A nanobody against a bacterial hemerythrin domain-containing protein

The target is a bacterial hemerythrin domain-containing protein, with this sequence: MDHPASEAKVVEVKRVTRLHCLTSDHHHALVLSRRIREVAARGRLDSALCADATRRYETELSPHFAVEEDELLPALRGGGRQDLVDRTLGEHAAIRASLAEAEAGDLRALEQFGVLLEAHVRFEEGELFPACEAIVGDEVLARVAHRAPKGKAPRY

The starting nanobody, numbered sequentially along its chain, is: QVQLVESGGGLVQPGGSLRLSCVDSRSISDLDNLNWYRQAPGKERELVAALYLSRYTYYADSVKGRFTISRDNAKNTVYLQMRDLKPEDTAVYYCNLYDPDRGSDTPWGQGTQVTVSS

Predicted structure:
């Protein structure tokens, strides 16, 4: 009889493999968010870090969110997980709003962007993507893999 | 473990108003993401409104302009003000927090029933 721990490890590896194009983006997002939060903790947020976050949003996060919103969320809605769809859209909206306020000069909002982004990545890896693996068909997953941005590691 | 208690539901006529409350015996942190969900009989639970970091709001399309989420830190309470209620709003309403340590929302409470009927 198999042990539960063995099945958990197999599921974790399988999940990473099937949506790895989007989880690769998550690594870059986590690095950015954690850097923002570290700098905020030292009281050193500045406009240069905000400009870097804006560039990373435009080149990496915005296309990543678009792939999720265009491909994954409609399939989840059709598969009966409206709760995950609504939460994803709400968290995307909060991330966009916090960055827009930071760009307007409110550097406290840049810290909030970092907090929201990290929590959102954890939600996607812990809840959203496992549900997608279970519900979303192979054709949709293939389109996601084709469309997903191929981000570069940030330099810090 | 956070324990959230919902209240303020009741029977109202279409077009009426209710204010739901969500109270925690412990302090609700400004860093928490607070959610109101609802579930009608035979339907899936859906997110109705959320308040992120006590600042950023989200509303489902079906309730935009009619529902308002707010917070009173002095009373450690989150509110859902519902106006212009419709029969489609009939459901049990639940609040919860996103728990970053668990990577999931906190356990569901008993909820509070809202019934909109003529």
């Amino acid at each position: 009889m198999d042990h539960p721990a063995s099945e958990a490890k197999v599921v974790e590896v399988k999940r990473v493999t099937r949506l790895h194009c989007l989880t690769s983006d998550h690594h870059h997002a986590l690095v950015l968010s954690r850097r923002i939060r570290e700098v905020a903790a030292r009281g050193r947020l500045d406009s240069a870090l905000c400009a870097d976050a804006t560039r990373r949003y435009e080149t990496e996060l915005s296309p990543h969110f678009a792939v999720e919103e265009d491909e994954l969320l409609p399939a989840l809605r059709g598969g009966g997980r409206q709760d995950l769809v609504d939460r994803t859209l709400g968290e995307h909206a909060a991330i966009r709003a916090s960055l827009a306020e930071a760009e307007a000069g409110d550097l406290r909002a840049l810290e909030q962007f970092g907090v929201l982004l990290e929590a959102h990545v954890r939600f996607e890896e812990g809840e959203l993507f496992p549900a997608c693996e279970a519900i979303v068909g192979d054709e949709v997953l293939a389109r996601v893999a084709h469309r997903a941005p191929k981000g570069k590691a940030p330099r810090y | 473990q956070v324990q959230l208690v919902e209240s303020g539901g009741g029977l109202v006529q279409p077009g009426g108003s209710l204010r739901l409350s969500c109270v925690d015996s412990r302090s609700i942190s400004d860093l928490d993401n607070l959610n109101w969900y609802r579930q009608a009989p035979g339907k899936e639970r859906e997110l109705v409104a959320a308040l992120y970091l006590s600042r950023y709001t989200y509303y489902a399309d079906s309730v935009k302009g009619r529902f308002t989420i707010s917070r009173d830190n002095a009373k450690n309470t989150v509110y859902l003000q519902m106006r212009d209620l419709k029969p489609e709003d009939t459901a049990v309403y639940y609040c919860n927090l996103y728990d970053p340590d668990r990577g999931s929302d906190t356990p569901w409470g008993q909820g509070t029933q809202v019934t909109v009927s003529s």

None of these binders has been made or tested, and all structures and binding effects are predictions.

The first round swaps arginine 55 to lysine, tyrosine 56 to glycine and serine 104 to leucine. With these in place, the target is predicted to be engaged far worse than by the baseline, here the starting nanobody. In CDR2, Arg55 forms salt bridges with the target's Glu101 and Asp106, while Tyr56 covers its Ala94, Ala97, Ser98 and Leu116 and hydrogen-bonds to its Glu101 and Gln112. Ser104, in CDR3, only grazes the target's Glu127. The variant has no reliable placement, and losing the broad ring at 56 is a plausible cause.

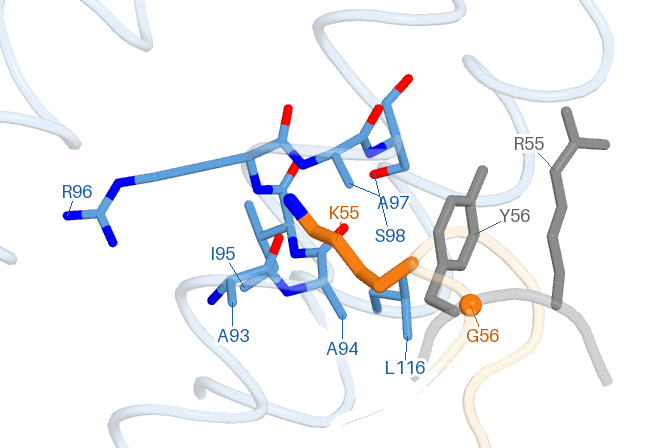
Tyrosine 56 to glycine and arginine 55 to lysine, overlaid on the baseline pose near the target's Ala94, Ala97 and Ser98, with old side chains gray, new ones orange and target residues blue. Here and below, any dashes link polar atoms that lie close in one sampled model; a bond that most other predictions lack is treated as absent in the text.

The variant with leucine 53 to tyrosine, tyrosine 56 to leucine and tyrosine 98 to isoleucine will presumably bind much more weakly than the baseline. Leu53, in CDR2, normally nestles against the target's Gln112, Val115 and Leu116, and Tyr98, in CDR3, rests on its Arg87. No dependable complex emerges. A bulkier residue at 53 and the loss of two rings could each spoil the fit.

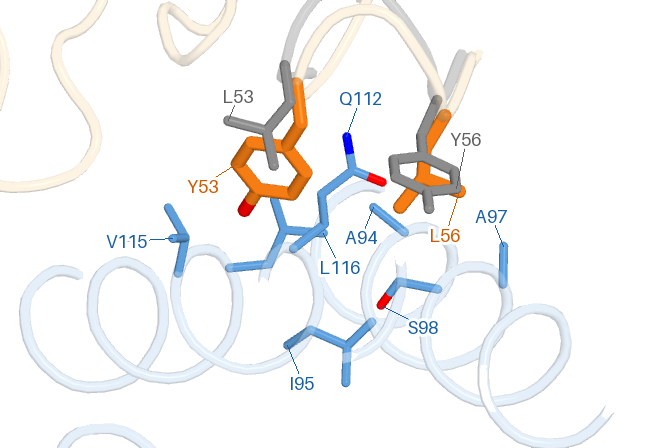
Tyrosine 56 to leucine and leucine 53 to tyrosine, overlaid on the baseline pose near the target's Ala94, Gln112 and Leu116.

Combining tyrosine 52 to glutamate, tyrosine 58 to glutamine and aspartate 105 to tyrosine gives a far weaker predicted binder. The two CDR2 tyrosines lie over the target's helical Gly90, with Tyr52 also reaching its Glu91, Ala94 and Leu116. Glycine leaves a flat patch that suits a ring, whereas glutamate at 52 would bring like charges together. The CDR3 salt bridge from Asp105 to the target's Arg87 is also given up, and the binding mode becomes uncertain.

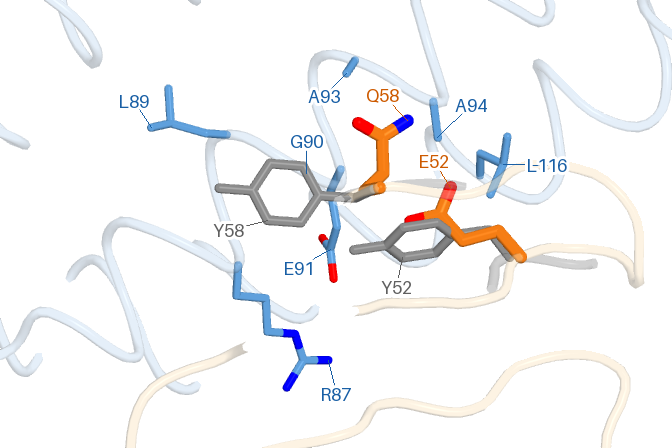
Tyrosine 52 to glutamate and tyrosine 58 to glutamine, overlaid on the baseline pose near the target's Gly90, Glu91 and Ala94.

Swapping aspartate 30 to serine and tyrosine 56 to phenylalanine seems to help predicted binding, and this variant becomes the baseline. Position 30, in CDR1, has no lasting contact before or after. Phe56 touches the same target residues as the tyrosine but drops the hydrogen bonds to Glu101 and Gln112. That suggests the ring matters more than its hydroxyl, although neither swap can take the credit alone.

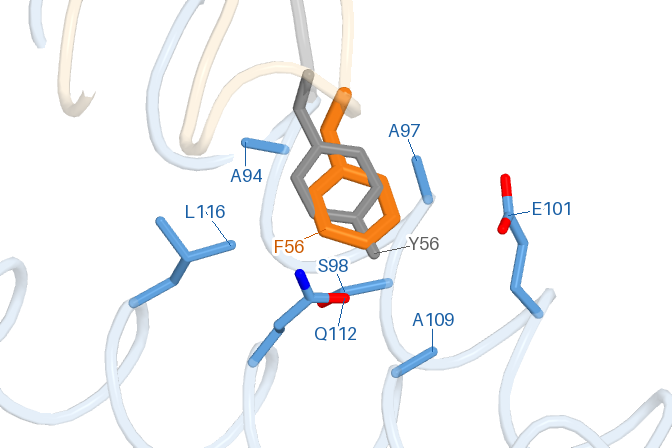
Tyrosine 56 to phenylalanine among the target's Ala94, Ala97, Glu101, Gln112 and Leu116.

Carrying phenylalanine 56 to tyrosine and tyrosine 58 to leucine, the binder is probably much weaker than the baseline. Tyr58 now spans the target's Leu89, Gly90 and Ala93, and the variant finds no convincing position. Since the starting design accommodates Tyr56, suspicion falls on Leu58, whose branched shape may sit poorly on that shallow surface.

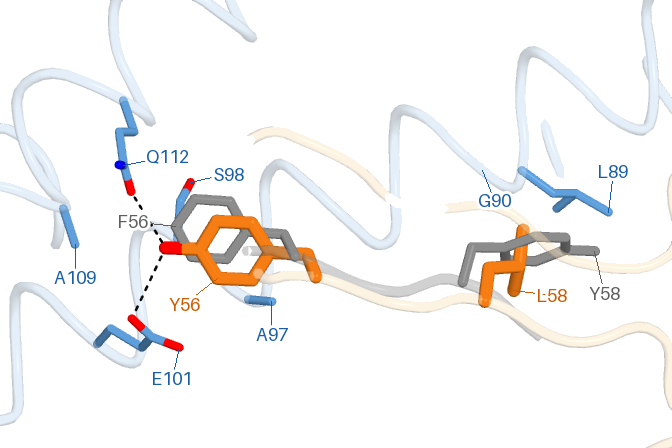
Phenylalanine 56 to tyrosine and tyrosine 58 to leucine, with the target's Leu89, Gly90, Glu101 and Gln112.

With tyrosine 58 to methionine and glycine 103 to serine, modelled engagement falls far below the baseline's. Flexible methionine may be a poor substitute for a rigid ring over the target's Gly90. Gly103 only brushes the target's Glu127, but serine could alter the shape of CDR3. The pose is too uncertain to separate these explanations.

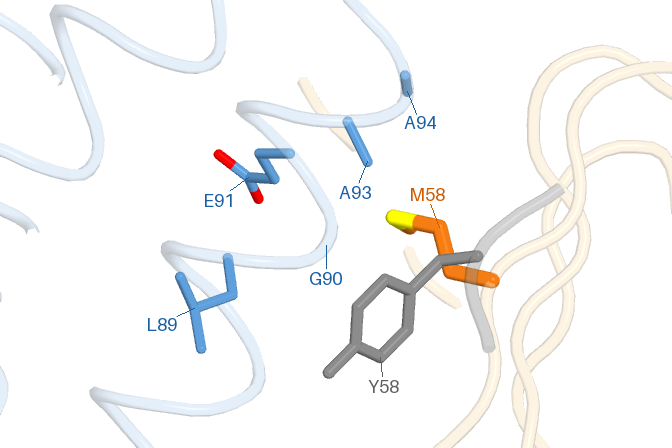
Tyrosine 58 to methionine beside the target's Leu89, Gly90 and Ala93.

The tyrosine 52 to phenylalanine and arginine 55 to tyrosine variant is expected to bind far more weakly than the baseline, and it has no settled pose. A ring remains available for the target's Gly90 and Ala94, minus its hydroxyl. Neutral Tyr55, however, cannot replace arginine's salt bridges to the target's Glu101 and Asp106, which may be the greater cost.

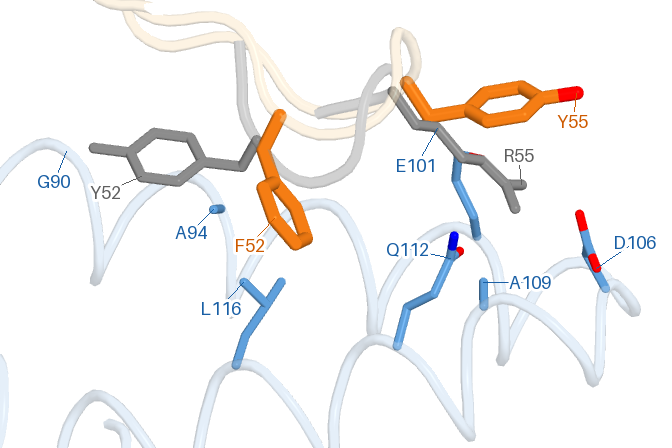
Tyrosine 52 to phenylalanine and arginine 55 to tyrosine, overlaid on the baseline pose near the target's Gly90, Glu101 and Asp106.

As a variant of the baseline, phenylalanine 56 to isoleucine with tyrosine 58 to glutamate is a much weaker predicted binder. Isoleucine offers less flat surface to the target's Ala94, Ala97 and Leu116, and glutamate would put a charge against its nonpolar Leu89 and Ala93. Either could explain why no trustworthy complex forms.

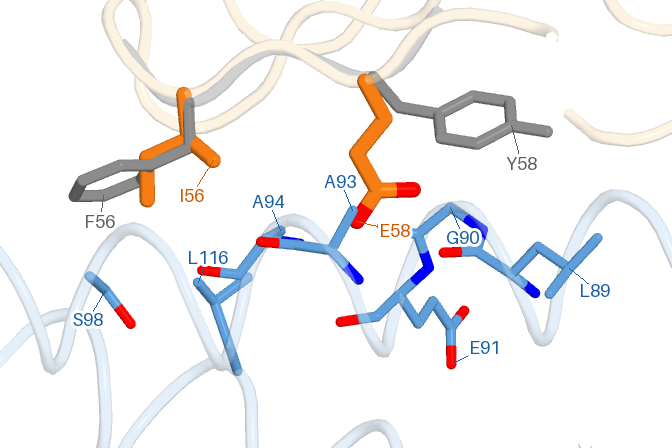
Phenylalanine 56 to isoleucine and tyrosine 58 to glutamate, overlaid on the baseline pose near the target's Leu89, Ala93, Ala94 and Leu116.

Changing tyrosine 52 to phenylalanine, tyrosine 58 to phenylalanine and tyrosine 98 to leucine seems to hurt predicted binding badly. Both rings facing the target's Gly90 are retained, yet the binder cannot be placed reliably. The missing hydroxyls may matter, or Leu98 may fail to replace a ring against the target's Arg87, since aromatic faces pair well with arginine.

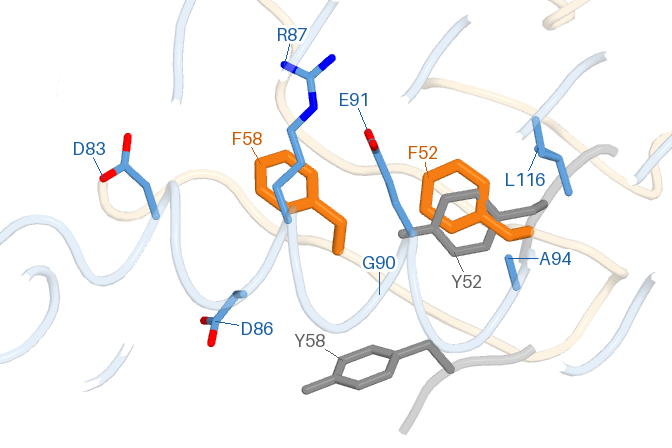
Tyrosine 52 to phenylalanine and tyrosine 58 to phenylalanine near the target's Asp86, Gly90, Glu91 and Ala94.

Carrying only leucine 53 to valine, the binder is probably far weaker than the baseline. Leu53 reaches the target's Gln112 and Leu116, and this small change is enough to leave the whole pose in doubt. Valine is shorter and branches nearer the backbone, so the site appears to need leucine's reach and shape as well as its nonpolar character.

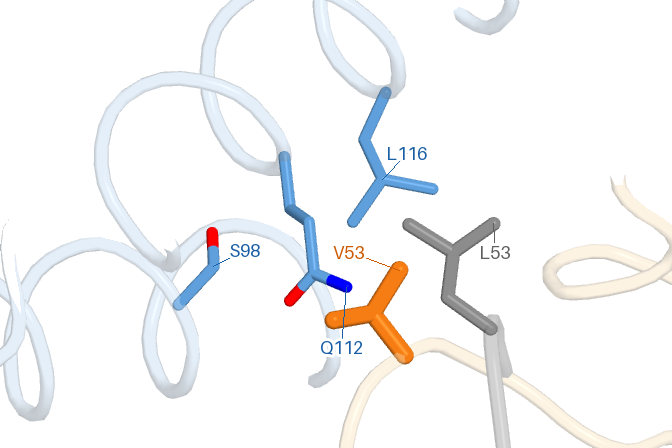
Leucine 53 to valine near the target's Ser98, Gln112 and Leu116.

With aspartate 101 to serine in place, the target is predicted to be engaged better than by the baseline, and the swap is carried forward. Neither residue at this CDR3 position touches the target steadily, so contacts do not explain the gain. Removing a negative charge might ease the approach to an acid-rich surface or change the loop's preferred shape.

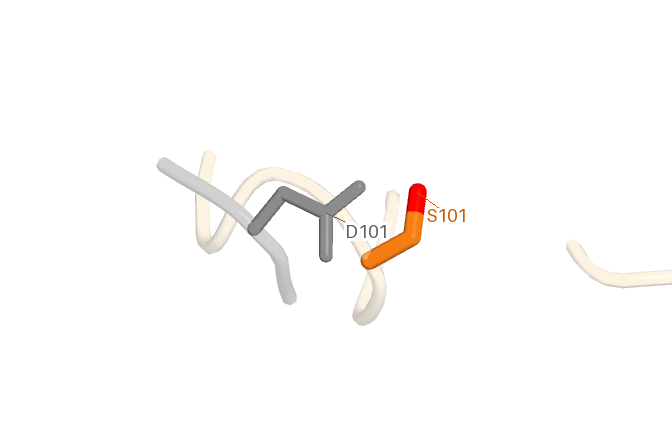
Aspartate 101 to serine, with the earlier binder overlaid on the new pose and no target residue close enough to draw.

A variant with tyrosine 52 to lysine, leucine 53 to tryptophan and phenylalanine 56 to leucine will presumably bind much more weakly than the baseline. All three original residues meet the target's Leu116. Lysine could in principle pair with the target's Glu91, but two rings are lost and tryptophan may crowd the space between them. No credible arrangement results.

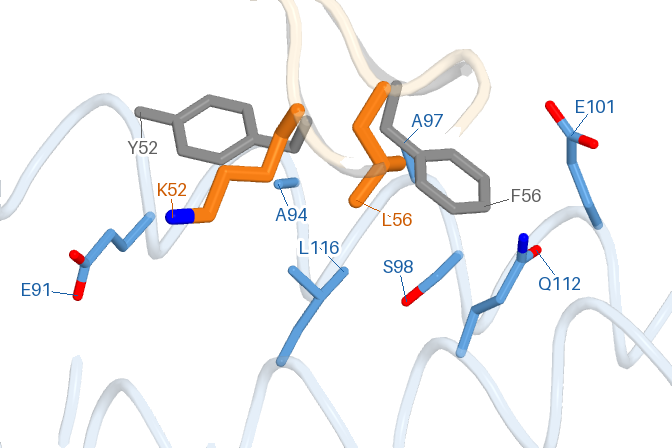
Phenylalanine 56 to leucine and tyrosine 52 to lysine, overlaid on the baseline pose near the target's Glu91, Ala94 and Leu116.

Together, asparagine 33 to phenylalanine, aspartate 99 to arginine and proline 100 to valine give a stronger predicted binder, which becomes the baseline. In CDR1, Asn33 has no steady contact, whereas Phe33 lies against the target's Glu91, Leu116 and Ala119. In CDR3, position 99 stays clear of the target, and position 100 trades a glancing contact with its Ala119 for one with its Val115. Tyr52 gains a hydrogen bond to the backbone of the target's Glu91, while Tyr58 loses touch with its Ala93. The added ring is the most visible explanation, though it is not tried alone.

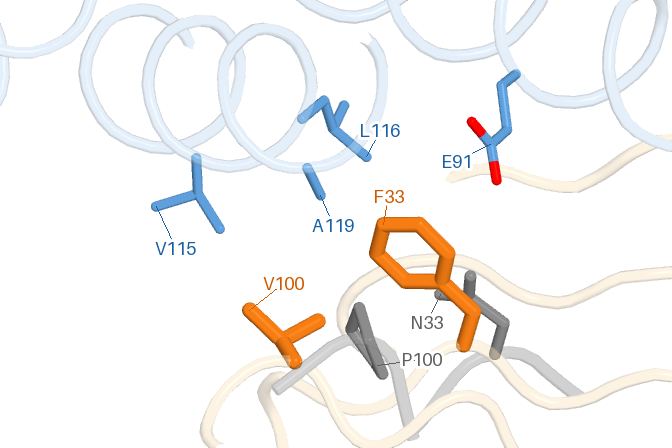
Asparagine 33 to phenylalanine and proline 100 to valine beside the target's Glu91, Val115, Leu116 and Ala119.

The swap of phenylalanine 56 to methionine seems to hurt predicted binding severely. Met56 keeps the target's Ala94, Ser98 and Leu116 but loses its Ala97 and Gln112. Elsewhere, Phe33 leaves the target's Glu91, and framework Glu46 comes near its similarly charged Asp86. A thin chain apparently cannot cover this site as a ring does, and new CDR3 contacts with the target's Val115 and Ala119 do not compensate.

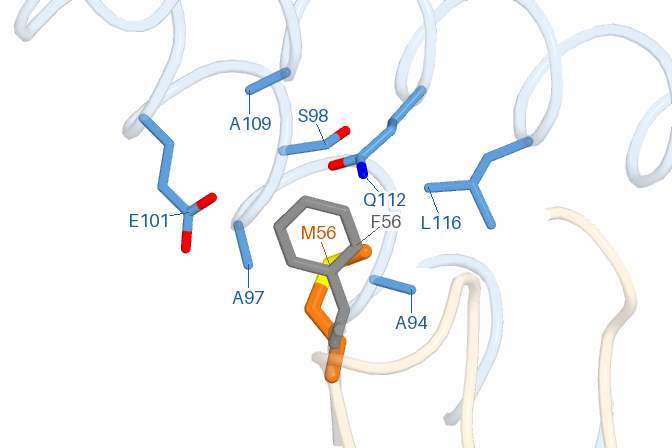
Phenylalanine 56 to methionine among the target's Ala94, Ala97, Ser98, Gln112 and Leu116.

Carrying tyrosine 52 to aspartate, arginine 55 to asparagine and phenylalanine 56 to leucine, the binder is probably far weaker than the baseline. These swaps remove two rings and the charge that pairs with the target's Glu101 and Asp106, while adding an acid near its Glu91. The modelled placement is unreliable, and any of these changes could contribute.

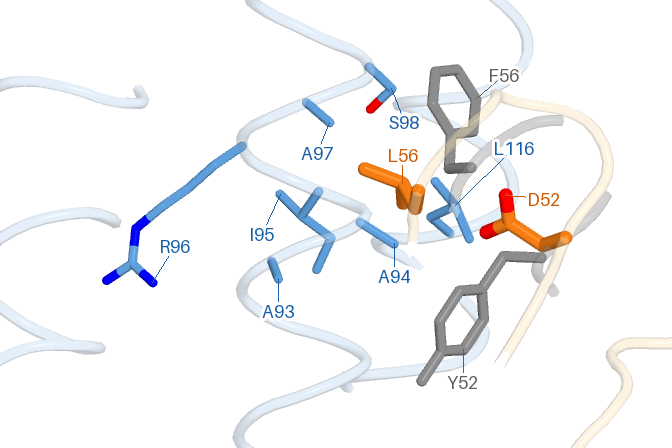
Phenylalanine 56 to leucine and tyrosine 52 to aspartate, overlaid on the baseline pose near the target's Ala94, Ala97 and Leu116.

With tyrosine 52 to leucine alone, the target is predicted to be engaged much worse than by the baseline. Leu52 still meets the target's Glu91 and Leu116 but loses its Gly90, its Ala94 and the backbone hydrogen bond. Tyr98 also parts from the target's Arg87, and framework Leu47 loses a backbone hydrogen bond to its Asp86. Tyrosine therefore seems to help position the wider interface.

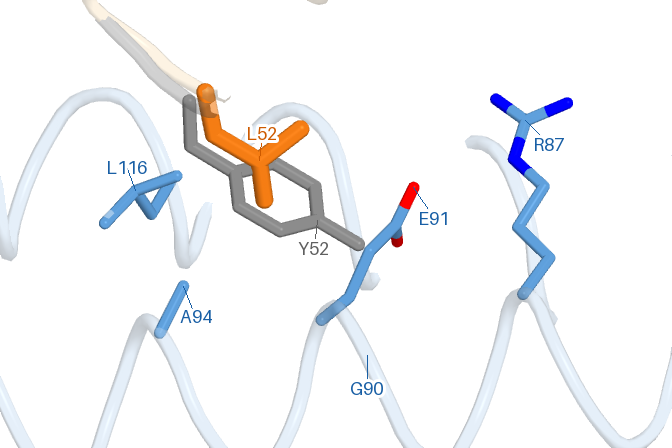
Tyrosine 52 to leucine near the target's Gly90, Glu91, Ala94 and Leu116.

The variant with tyrosine 52 to isoleucine, tyrosine 58 to aspartate and tyrosine 98 to aspartate will presumably bind far more weakly than the baseline. Both rings over the target's Gly90 disappear, along with the one against its Arg87. Asp98 might pair with that arginine, but no well-defined complex appears to support the idea.

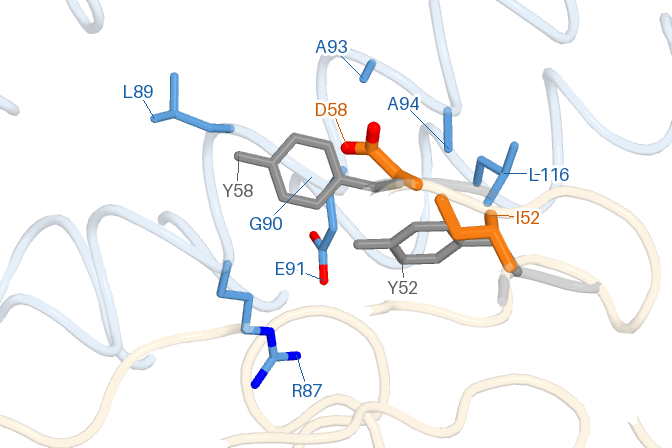
Tyrosine 52 to isoleucine and tyrosine 58 to aspartate, overlaid on the baseline pose near the target's Gly90, Glu91 and Ala94.

The best design carries Ser30, Phe33, Phe56, Arg99, Val100 and Ser101. It has a confidently modelled interface and is predicted to bind far better than the starting nanobody. Its sequence is: QVQLVESGGGLVQPGGSLRLSCVDSRSISSLDFLNWYRQAPGKERELVAALYLSRFTYYADSVKGRFTISRDNAKNTVYLQMRDLKPEDTAVYYCNLYRVSRGSDTPWGQGTQVTVSS

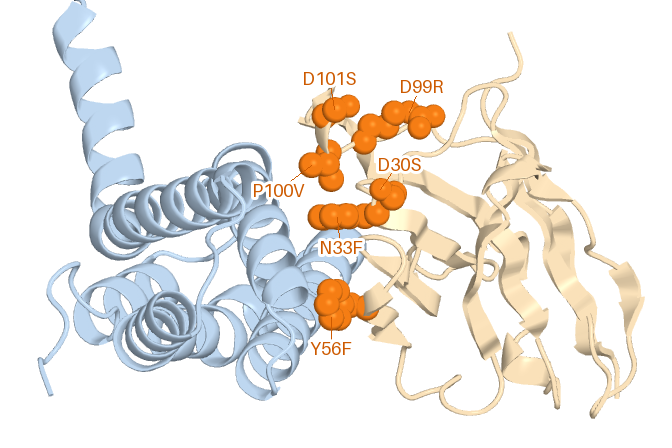
The final complex, with the target pale blue, the binder pale orange and side chains that differ from the start as orange spheres.

The predictions favor a binder that covers the target's helical surface from Gly90 to Ser98, and around Leu116, with closely fitting CDR2 side chains. Single swaps support tyrosine at 52, leucine at 53 and an aromatic ring at 56, where the best design has phenylalanine. Combined swaps give less direct support for keeping Arg55 against the target's Glu101 and Asp106, Tyr58 over its Gly90, and Tyr98 and Asp105 at its Arg87. Phe33 appears to extend the nonpolar patch toward the target's Ala119.

The predictions disfavor shortening Leu53 and replacing the CDR2 rings with aliphatic or charged residues. Room for improvement seems to lie around that core, in CDR1 and CDR3. Every predicted gain includes removing a binder aspartate that has no steady target contact, though only the swap at 101 shows that benefit on its own.